# Shaping a nanobody against a Leptospira OB-fold protein

The target is a ChsH2 C-terminal OB-fold domain-containing protein from *Leptospira ryugenii*, possibly just one domain of it. Its site combines a largely hydrophobic face of β-strands with a neighbouring loop that runs into a short helix.

Target sequence: MNTLEWKGTQCKECGFIVAEDVLDCPSCGSSNLESVPIPETGAIYSFTVVHVGFGYMAERAPYILAIIELNPATKLTTVLEDVSDLQKIKIGTQVKLKRIDDQIGPIFSPT

The binder is a 112-residue nanobody, which meets the site mainly through its three CDR loops.

Starting sequence: EVQLVESGGGLVQAGGSLRLSCVASGIDSSLLFIAWYRQPPGNERDWVATIEFRMKYYADSVKGRFTVSRDNAKNTLYLQMNSLEPEDTATYYCWDMIAEIWGQGTLVTVSS

This is the structural model for those sequences.
């Protein structure tokens, strides 16, 4: 609860939700927006293993980078943790919010 | 398929400024891991700046003069170059660390 300060944006005109701060709705172009909580569960849309990084991420490589579909209108690119076997995750694997990292943002893990 | 297209290069006098753009097409996640490199005439490509998540890193030779930024709505990475010096003359490339794809480059010439 108190560690989930990451917020998304919902368009008041069309209802579209994005997982970041935006000035205009990417779906309909309206500036009539409100801050909303990001959904805390989703499914892997795509993923890859990143073997190199700069600074902070260099110490964490290799790590799993994933696009998470939080709902049909909302995708988030972030890191997956607690993946012991890459062959057990695939597109569609369910994930849940694990923690917020100050540098990376919301980090998810398989359920 | 990821493609990167740089633009904004040109001829500028020493002390001037330019803003380079790197437009990514294809996947919406690649802008988190884009780096700028430059290749001076007759030399190897040198690292300039990187965006990685919220983190920004700069080569010592450009710190305080160059600023990297991102506009996710436009799928574009920018390199703002201020206080340009003749030694900044190079072809500037953006590089997607994940896809391992280079752009075609944009030439910057800084005259004294």
């Amino acid at each position: 609860m108190n560690t989930l300060e990451w917020k998304g944006t919902q368009c008041k005109e069309c209802g579209f939700i994005v997982a970041e701060d935006v000035l205009d709705c990417p779906s309909c172009g309206s500036s009539n927006l409100e801050s909303v909580p990001i959904p805390e569960t989703g499914a892997i849309y795509s993923f890859t293993v990143v073997h190199v990084g700069f600074g902070y991420m260099a110490e964490r490589a290799p790590y799993i980078l994933a696009i998470i579909e939080l709902n049909p209108a909302t995708k988030l690119t972030t890191v997956l943790e607690d993946v012991s076997d890459l062959q057990k995750i695939k597109i569609g694997t369910q994930v849940k919010l694990k923690r917020i990292d100050d540098q990376i943002g919301p980090i998810f893990s398989p359920t | 398929e990821v493609q990167l297209v740089e633009s904004g290069g040109g001829l500028v006098q020493a002390g001037g400024s330019l803003r380079l753009s790197c437009v990514a097409s294809g996947i919406d996640s690649s802008l988190l891991f884009i780096a700028w490199y430059r290749q001076p005439p007759g030399n190897e490509r040198d690292w300039v700046a990187t965006i990685e998540f919220r983190m920004k890193y700069y080569a010592d030779s450009v710190k305080g003069r160059f600023t990297v930024s991102r506009d996710n709505a436009k799928n574009t990475l920018y390199l703002q170059m201020n206080s340009l010096e003749p030694e900044d003359t190079a072809t500037y490339y953006c590089w997607d660390m994940i896809a391992e794809i280079w752009g075609q480059g944009t030439l910057v010439t800084v005259s004294s």

All structures and binding effects described here come from computer prediction, not laboratory measurement. Numbering is sequential along each chain rather than by an antibody scheme, and residues belong to the binder unless marked as the target's.

## Tyr57 to Lys, Met97 to Ile

With Lys57 and Ile97 in place, the target is predicted to be engaged far less well than by the starting design. No reliable pose emerges. Tyr57 in CDR2 and Met97 in CDR3 both lay against target Phe54, and Tyr57 also hydrogen-bonded to the backbone of target Tyr56. Lysine is probably a poor substitute for that ring.

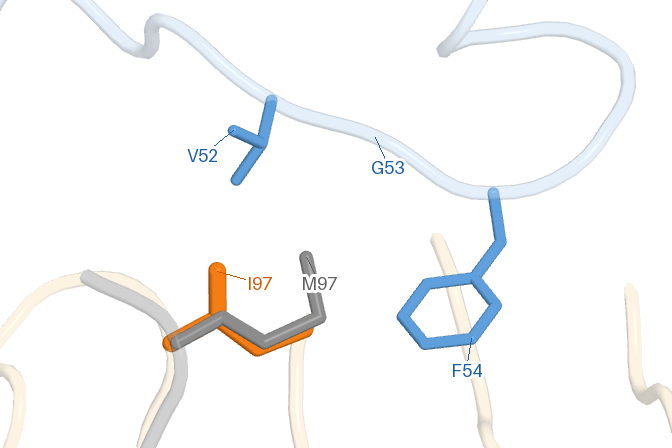
Met97 to Ile, overlaid on the earlier pose near target Val52, Gly53 and Phe54, with the old side chain gray, the new one orange and target residues blue. These views use one predicted model apiece and draw its polar contacts as dashes; the description keeps to bonds found in a majority of the models.

## Asp28 to Gly, Phe33 to Lys, Arg54 to Tyr

As long as Gly28, Lys33 and Tyr54 are included, the binder is expected to fall far short of the starting design. Its placement is again uncertain. Asp28 only grazed target Ile67, Phe33 rested on target Leu65, and Arg54 on target Trp6. A charge beside that leucine may be costly, but the three effects cannot be separated.

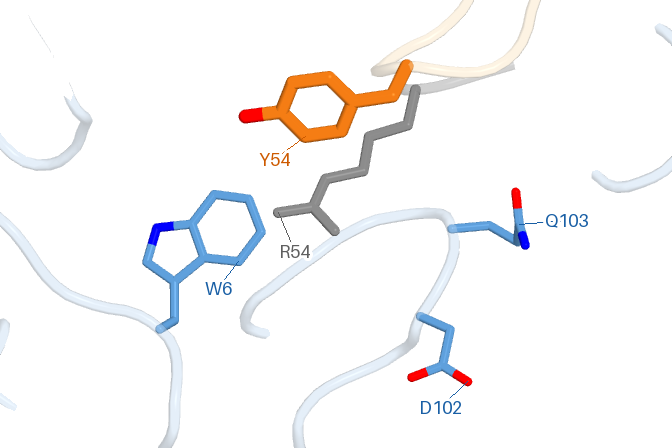
Arg54 to Tyr, overlaid on the earlier pose near target Trp6, Asp102 and Gln103.

## Ser29 to Phe, Met55 to Ile, Tyr57 to Lys

The Phe29, Ile55, Lys57 variant, built from the starting design, is the weaker predicted binder. It has no dependable pose. Ser29 made no lasting contact, whereas Met55 touched target Tyr56, Met57 and Gln103. Lys57 has now appeared in two setbacks, which casts suspicion on it.

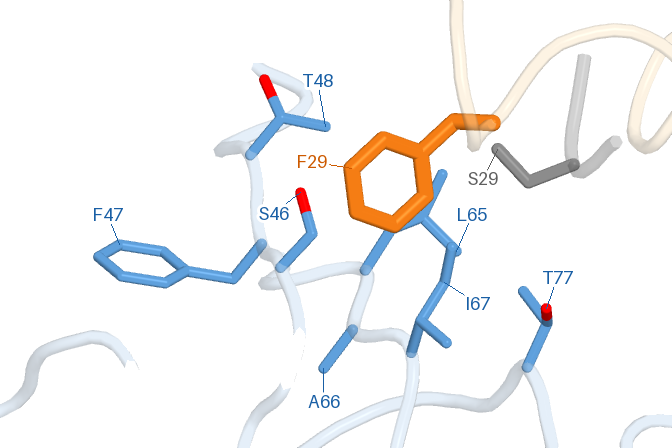
Ser29 to Phe, near target Ser46, Phe47, Thr48 and Ile67.

## Asp28 to Leu, Ser29 to Tyr, Leu32 to Tyr

Given Leu28, Tyr29 and Tyr32, predicted binding rises, making this the best design so far. Within CDR1, Tyr29 lies across target Thr48, Leu65, Ala66 and Ile67, and hydrogen-bonds to target Ser46 and the backbone of target Phe47. Tyrosine suits such a patch, offering a ring for nonpolar groups and a hydroxyl for polar ones.

Position 32 exchanges contact with target Thr77 for a hydrogen bond to target Glu20, while Leu28 still only brushes target Ile67. Tyr29 plausibly contributes most, and all three are carried forward.

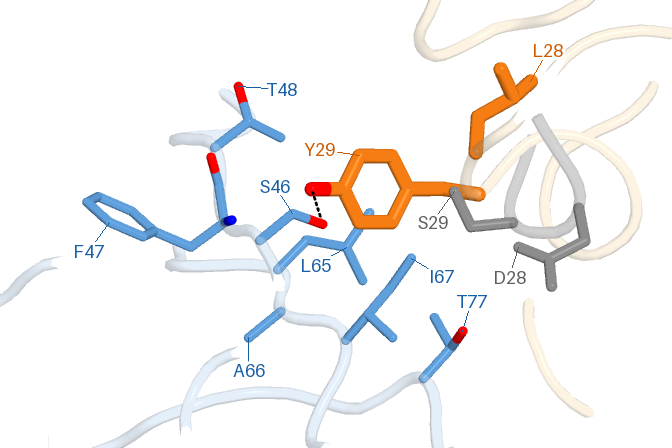
Ser29 to Tyr and Asp28 to Leu, near target Ser46, Phe47, Leu65 and Ile67.

## Tyr29 to Asp, Tyr57 to Asn

The Asp29, Asn57 variant shows reduced predicted binding relative to the best design so far. Asp29 hydrogen-bonds to target Thr77 but gives up the tyrosine's contacts, and Asn57 scarcely reaches target Phe54 and Gly55. Small polar groups apparently cannot replace the two rings, despite new contacts elsewhere.

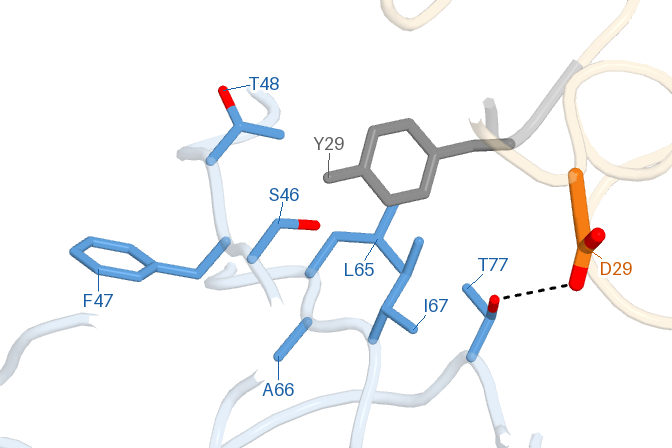
Tyr29 to Asp, near target Ser46, Ile67 and Thr77.

## Glu52 to Gln, Phe53 to Trp

With Gln52 and Trp53 in place, modelled engagement is far poorer than for the best design so far. Glu52 hydrogen-bonded to the backbone of target Phe54, Gly55 and Met57, and neutral Gln52 keeps none of those bonds. Phe53 sat among target Met57, Leu65, Val79 and Ile104. As the pose shifts, the bulkier Trp53 retains only the last of these and moves toward target Trp6 and Pro106.

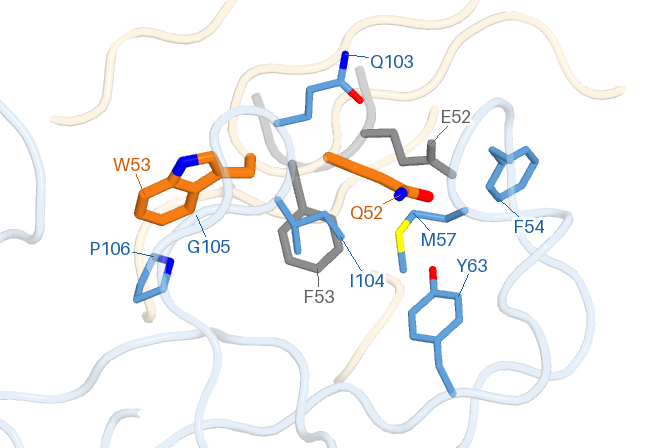
Phe53 to Trp and Glu52 to Gln, near target Phe54, Met57, Ile104 and Pro106.

## Phe33 to Met, Phe53 to Tyr

As long as Met33 and Tyr53 are included, the binder should, by prediction, trail the best design so far. Met33 only skims target Leu65, where phenylalanine packed. Tyr53 stays in the hydrophobic pocket but loses target Met57, and its hydroxyl finds no partner, which may be unfavorable there.

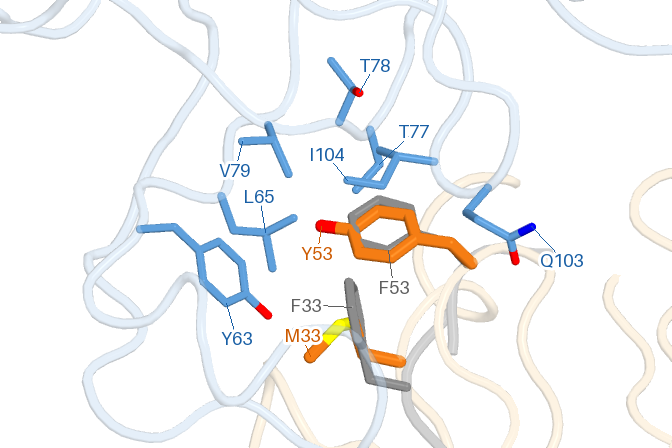
Phe53 to Tyr and Phe33 to Met, near target Tyr63, Leu65, Val79 and Ile104.

## Glu52 to Gly, Met55 to Ala

The Gly52, Ala55 variant, made from the best design so far, is computed to be much the weaker binder. No convincing pose remains. Glycine lacks the carboxylate that gripped the target loop, and alanine is probably too short to replace methionine against target Tyr56 and Gln103.

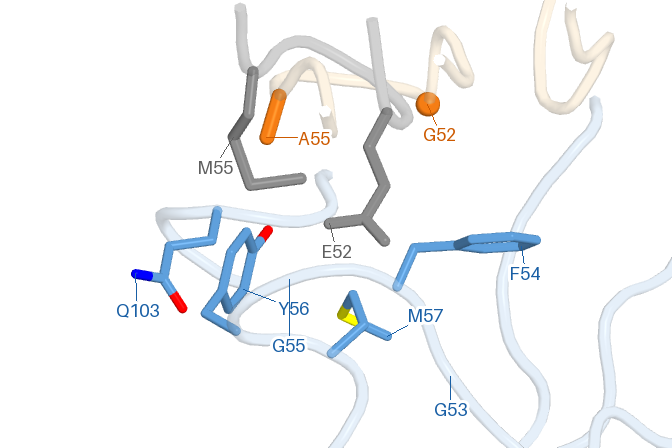
Glu52 to Gly and Met55 to Ala, near target Phe54, Tyr56, Met57 and Gln103.

## Phe33 to Leu, Arg54 to Tyr, Met97 to Leu

Given Leu33, Tyr54 and Leu97, predicted binding rises, and this becomes the best design so far. Arg54 touched target Trp6. Tyr54 adds target Ile104 and Gly105, plus a backbone-to-backbone hydrogen bond with target Gln103, suggesting that a flat ring suits this surface. Leu33 moves from target Leu65 to target Val52 and Gly53, while position 97 remains in light contact.

Tyr54 also appeared in the setback with Gly28 and Lys33, so a mutation should not be judged by one combination.

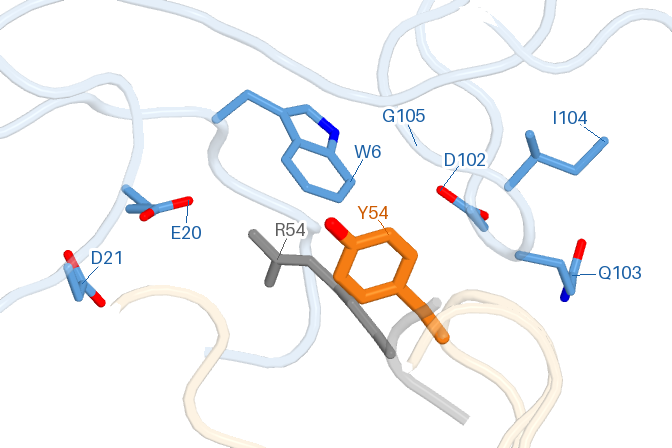
Arg54 to Tyr, near target Trp6, Gln103, Ile104 and Gly105.

## Tyr29 to Trp, Tyr54 to Phe, Ile98 to Leu

The Trp29, Phe54, Leu98 variant shows lower modelled binding than the best design so far. Both new rings keep their packing, but position 29 loses its hydrogen bonds and position 54 its backbone bond to target Gln103. Leu98 touches target Val50 as isoleucine did, so the missing polar contacts are the likelier cause.

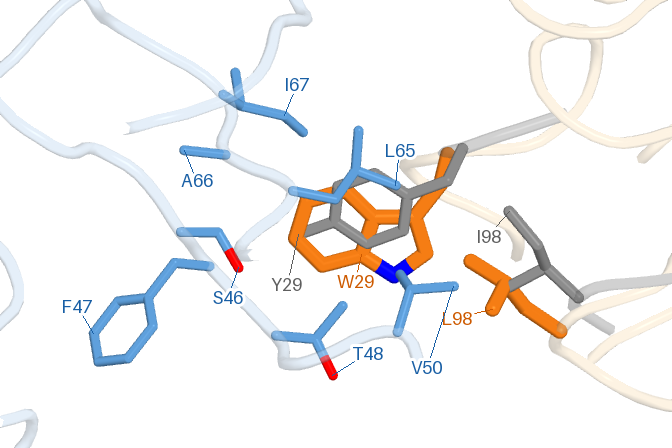
Tyr29 to Trp and Ile98 to Leu, near target Ser46, Phe47, Val50 and Leu65.

## Tyr32 to Phe, Glu52 to Tyr, Tyr57 to Val

With Phe32, Tyr52 and Val57 in place, predicted engagement falls far below that of the best design so far. The binder cannot be placed with confidence. Tyr32 had been resting on target Thr77, while Glu52 and Tyr57 both hydrogen-bonded to the backbone of the target's loop and helix. Removing those two holds together probably explains much of the loss.

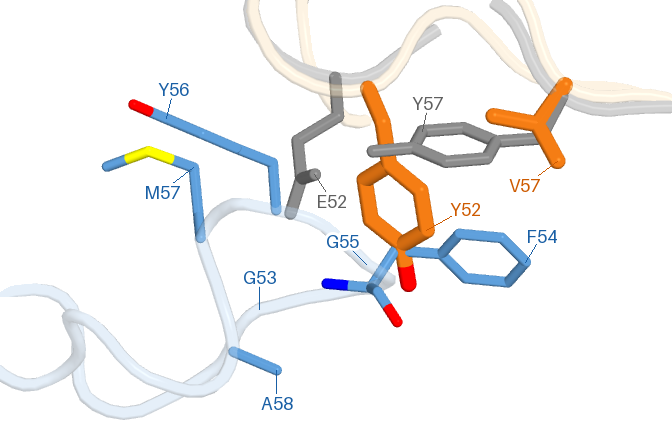
Glu52 to Tyr and Tyr57 to Val, overlaid on the earlier pose near target Phe54, Gly55, Tyr56 and Met57.

## Tyr29 to Phe, Tyr54 to Arg

As long as Phe29 and Arg54 are included, the binder is expected to underperform the best design so far. Phe29 covers the same patch but, lacking the hydroxyl, cannot bond to target Ser46 or Phe47. Arg54 keeps the backbone bond to target Gln103 but loses target Trp6. Either loss could matter.

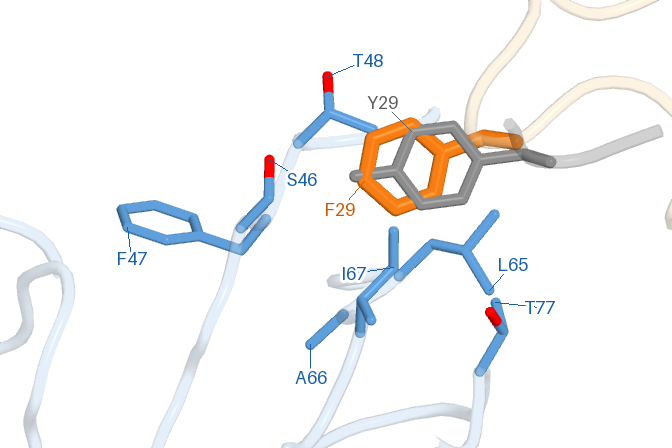
Tyr29 to Phe, near target Ser46, Phe47, Thr48 and Ile67.

## Leu33 to Val, Thr50 to Ser, Tyr54 to His

The Val33, Ser50, His54 variant, derived from the best design so far, is by far the weaker predicted binder. Each side chain is smaller. Val33 loses target Val52 and Gly53, Ser50 hardly reaches target Phe54, and His54 gives up target Trp6 and the backbone bond to target Gln103. The interface seems underfilled.

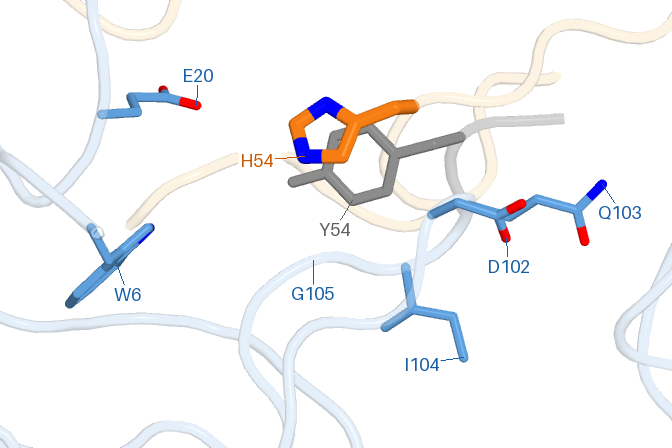
Tyr54 to His, near target Trp6, Glu20, Gln103 and Ile104.

## Glu52 to Thr, Phe53 to Trp, Met55 to Trp

Given Thr52, Trp53 and Trp55, predicted binding drops far below that of the best design so far. No trustworthy pose is found. Threonine probably cannot reproduce glutamate's backbone bonds, and the tryptophans may crowd the spaces that Phe53 and Met55 filled.

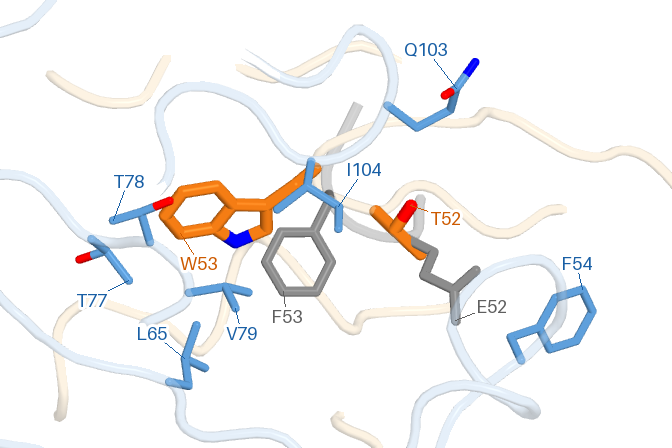
Phe53 to Trp and Glu52 to Thr, overlaid on the earlier pose near target Phe54, Leu65, Val79 and Ile104.

## Ser30 to Gly, Ile98 to Thr

The Gly30, Thr98 variant shows improved predicted binding and becomes the best design so far. The mutated residues' own contacts do not explain this: position 30 has no steady partner before or after, and Thr98 leaves target Val50 and merely brushes target Leu65. However, Tyr29 gains packing and a backbone hydrogen bond with target Thr77. Glycine's flexibility may let CDR1 settle closer.

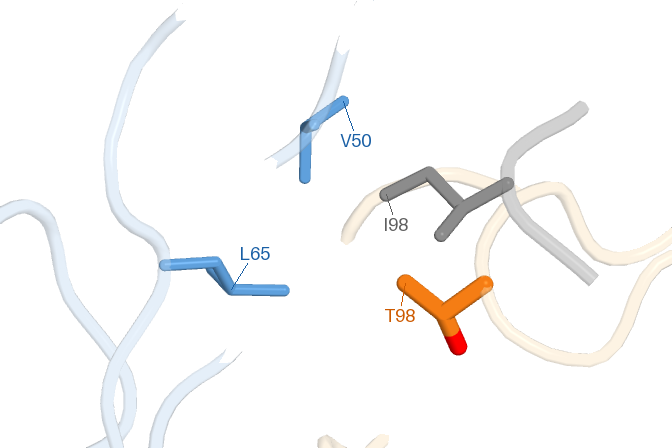
Ile98 to Thr, near target Val50 and Leu65.

## Tyr29 to Phe, Tyr57 to Leu, Leu97 to Ile

With Phe29, Leu57 and Ile97 in place, the target is predicted to be engaged far less well than by the best design so far. Phe29 and Leu57 preserve the packing but lose the tyrosines' side-chain hydrogen bonds. Ile97 loses target Val52, and Glu52 loses its bonds to target Gly55 and Tyr56. Hydrophobic contact alone appears insufficient.

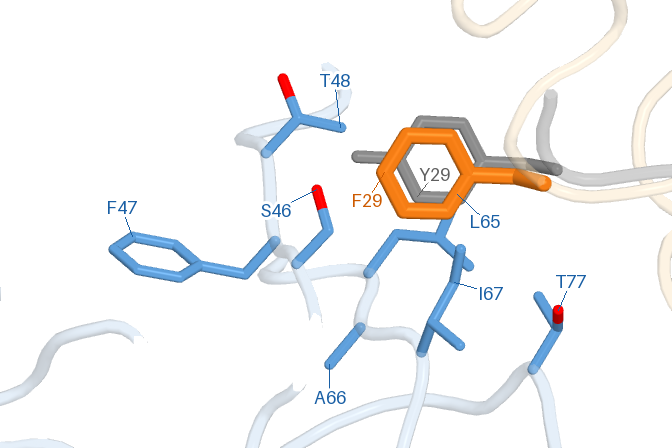
Tyr29 to Phe, near target Ser46, Phe47, Thr48 and Thr77.

## The resulting nanobody

The best design overall carries Leu28, Tyr29, Gly30, Tyr32, Leu33, Tyr54, Leu97 and Thr98. It is predicted to bind far better than the starting design, with a confidently modelled interface.

Final sequence: EVQLVESGGGLVQAGGSLRLSCVASGILYGLYLIAWYRQPPGNERDWVATIEFYMKYYADSVKGRFTVSRDNAKNTLYLQMNSLEPEDTATYYCWDLTAEIWGQGTLVTVSS

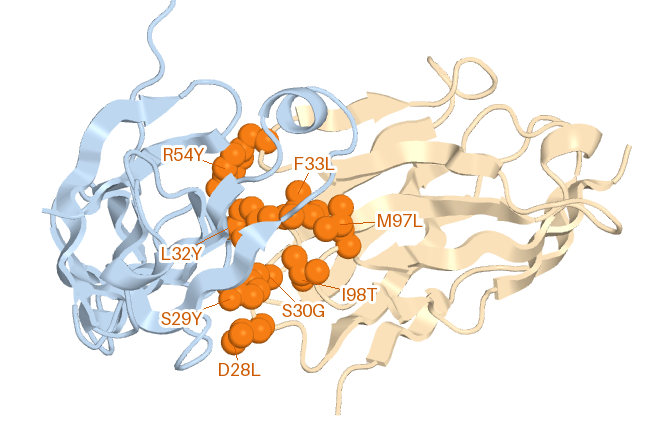
The final complex, with the target pale blue, the binder pale orange and side chains that differ from the start as orange spheres.

## What this target wants from a binder

On the strands, the predictions favor tyrosine at 29, whose ring covers the patch around target Ile67 while its hydroxyl reaches target Ser46 and Phe47. They also favor phenylalanine at 53, among target Leu65, Val79 and Ile104, and tyrosine at 54, against target Trp6. Tyr32 supplies a hydrogen bond to target Glu20.

At the loop and helix, they favor glutamate at 52 and tyrosine at 57 to bond to the backbone. Methionine at 55 rests on target Tyr56, and Thr50 and Leu97 pack around target Phe54.

They disfavor replacing Glu52, enlarging Phe53, shrinking side chains at 50, 54 or 55, putting lysine at 33 or 57, and removing the hydroxyl at 29 or 57. Because mutations were always made in groups, each of these preferences remains an inference.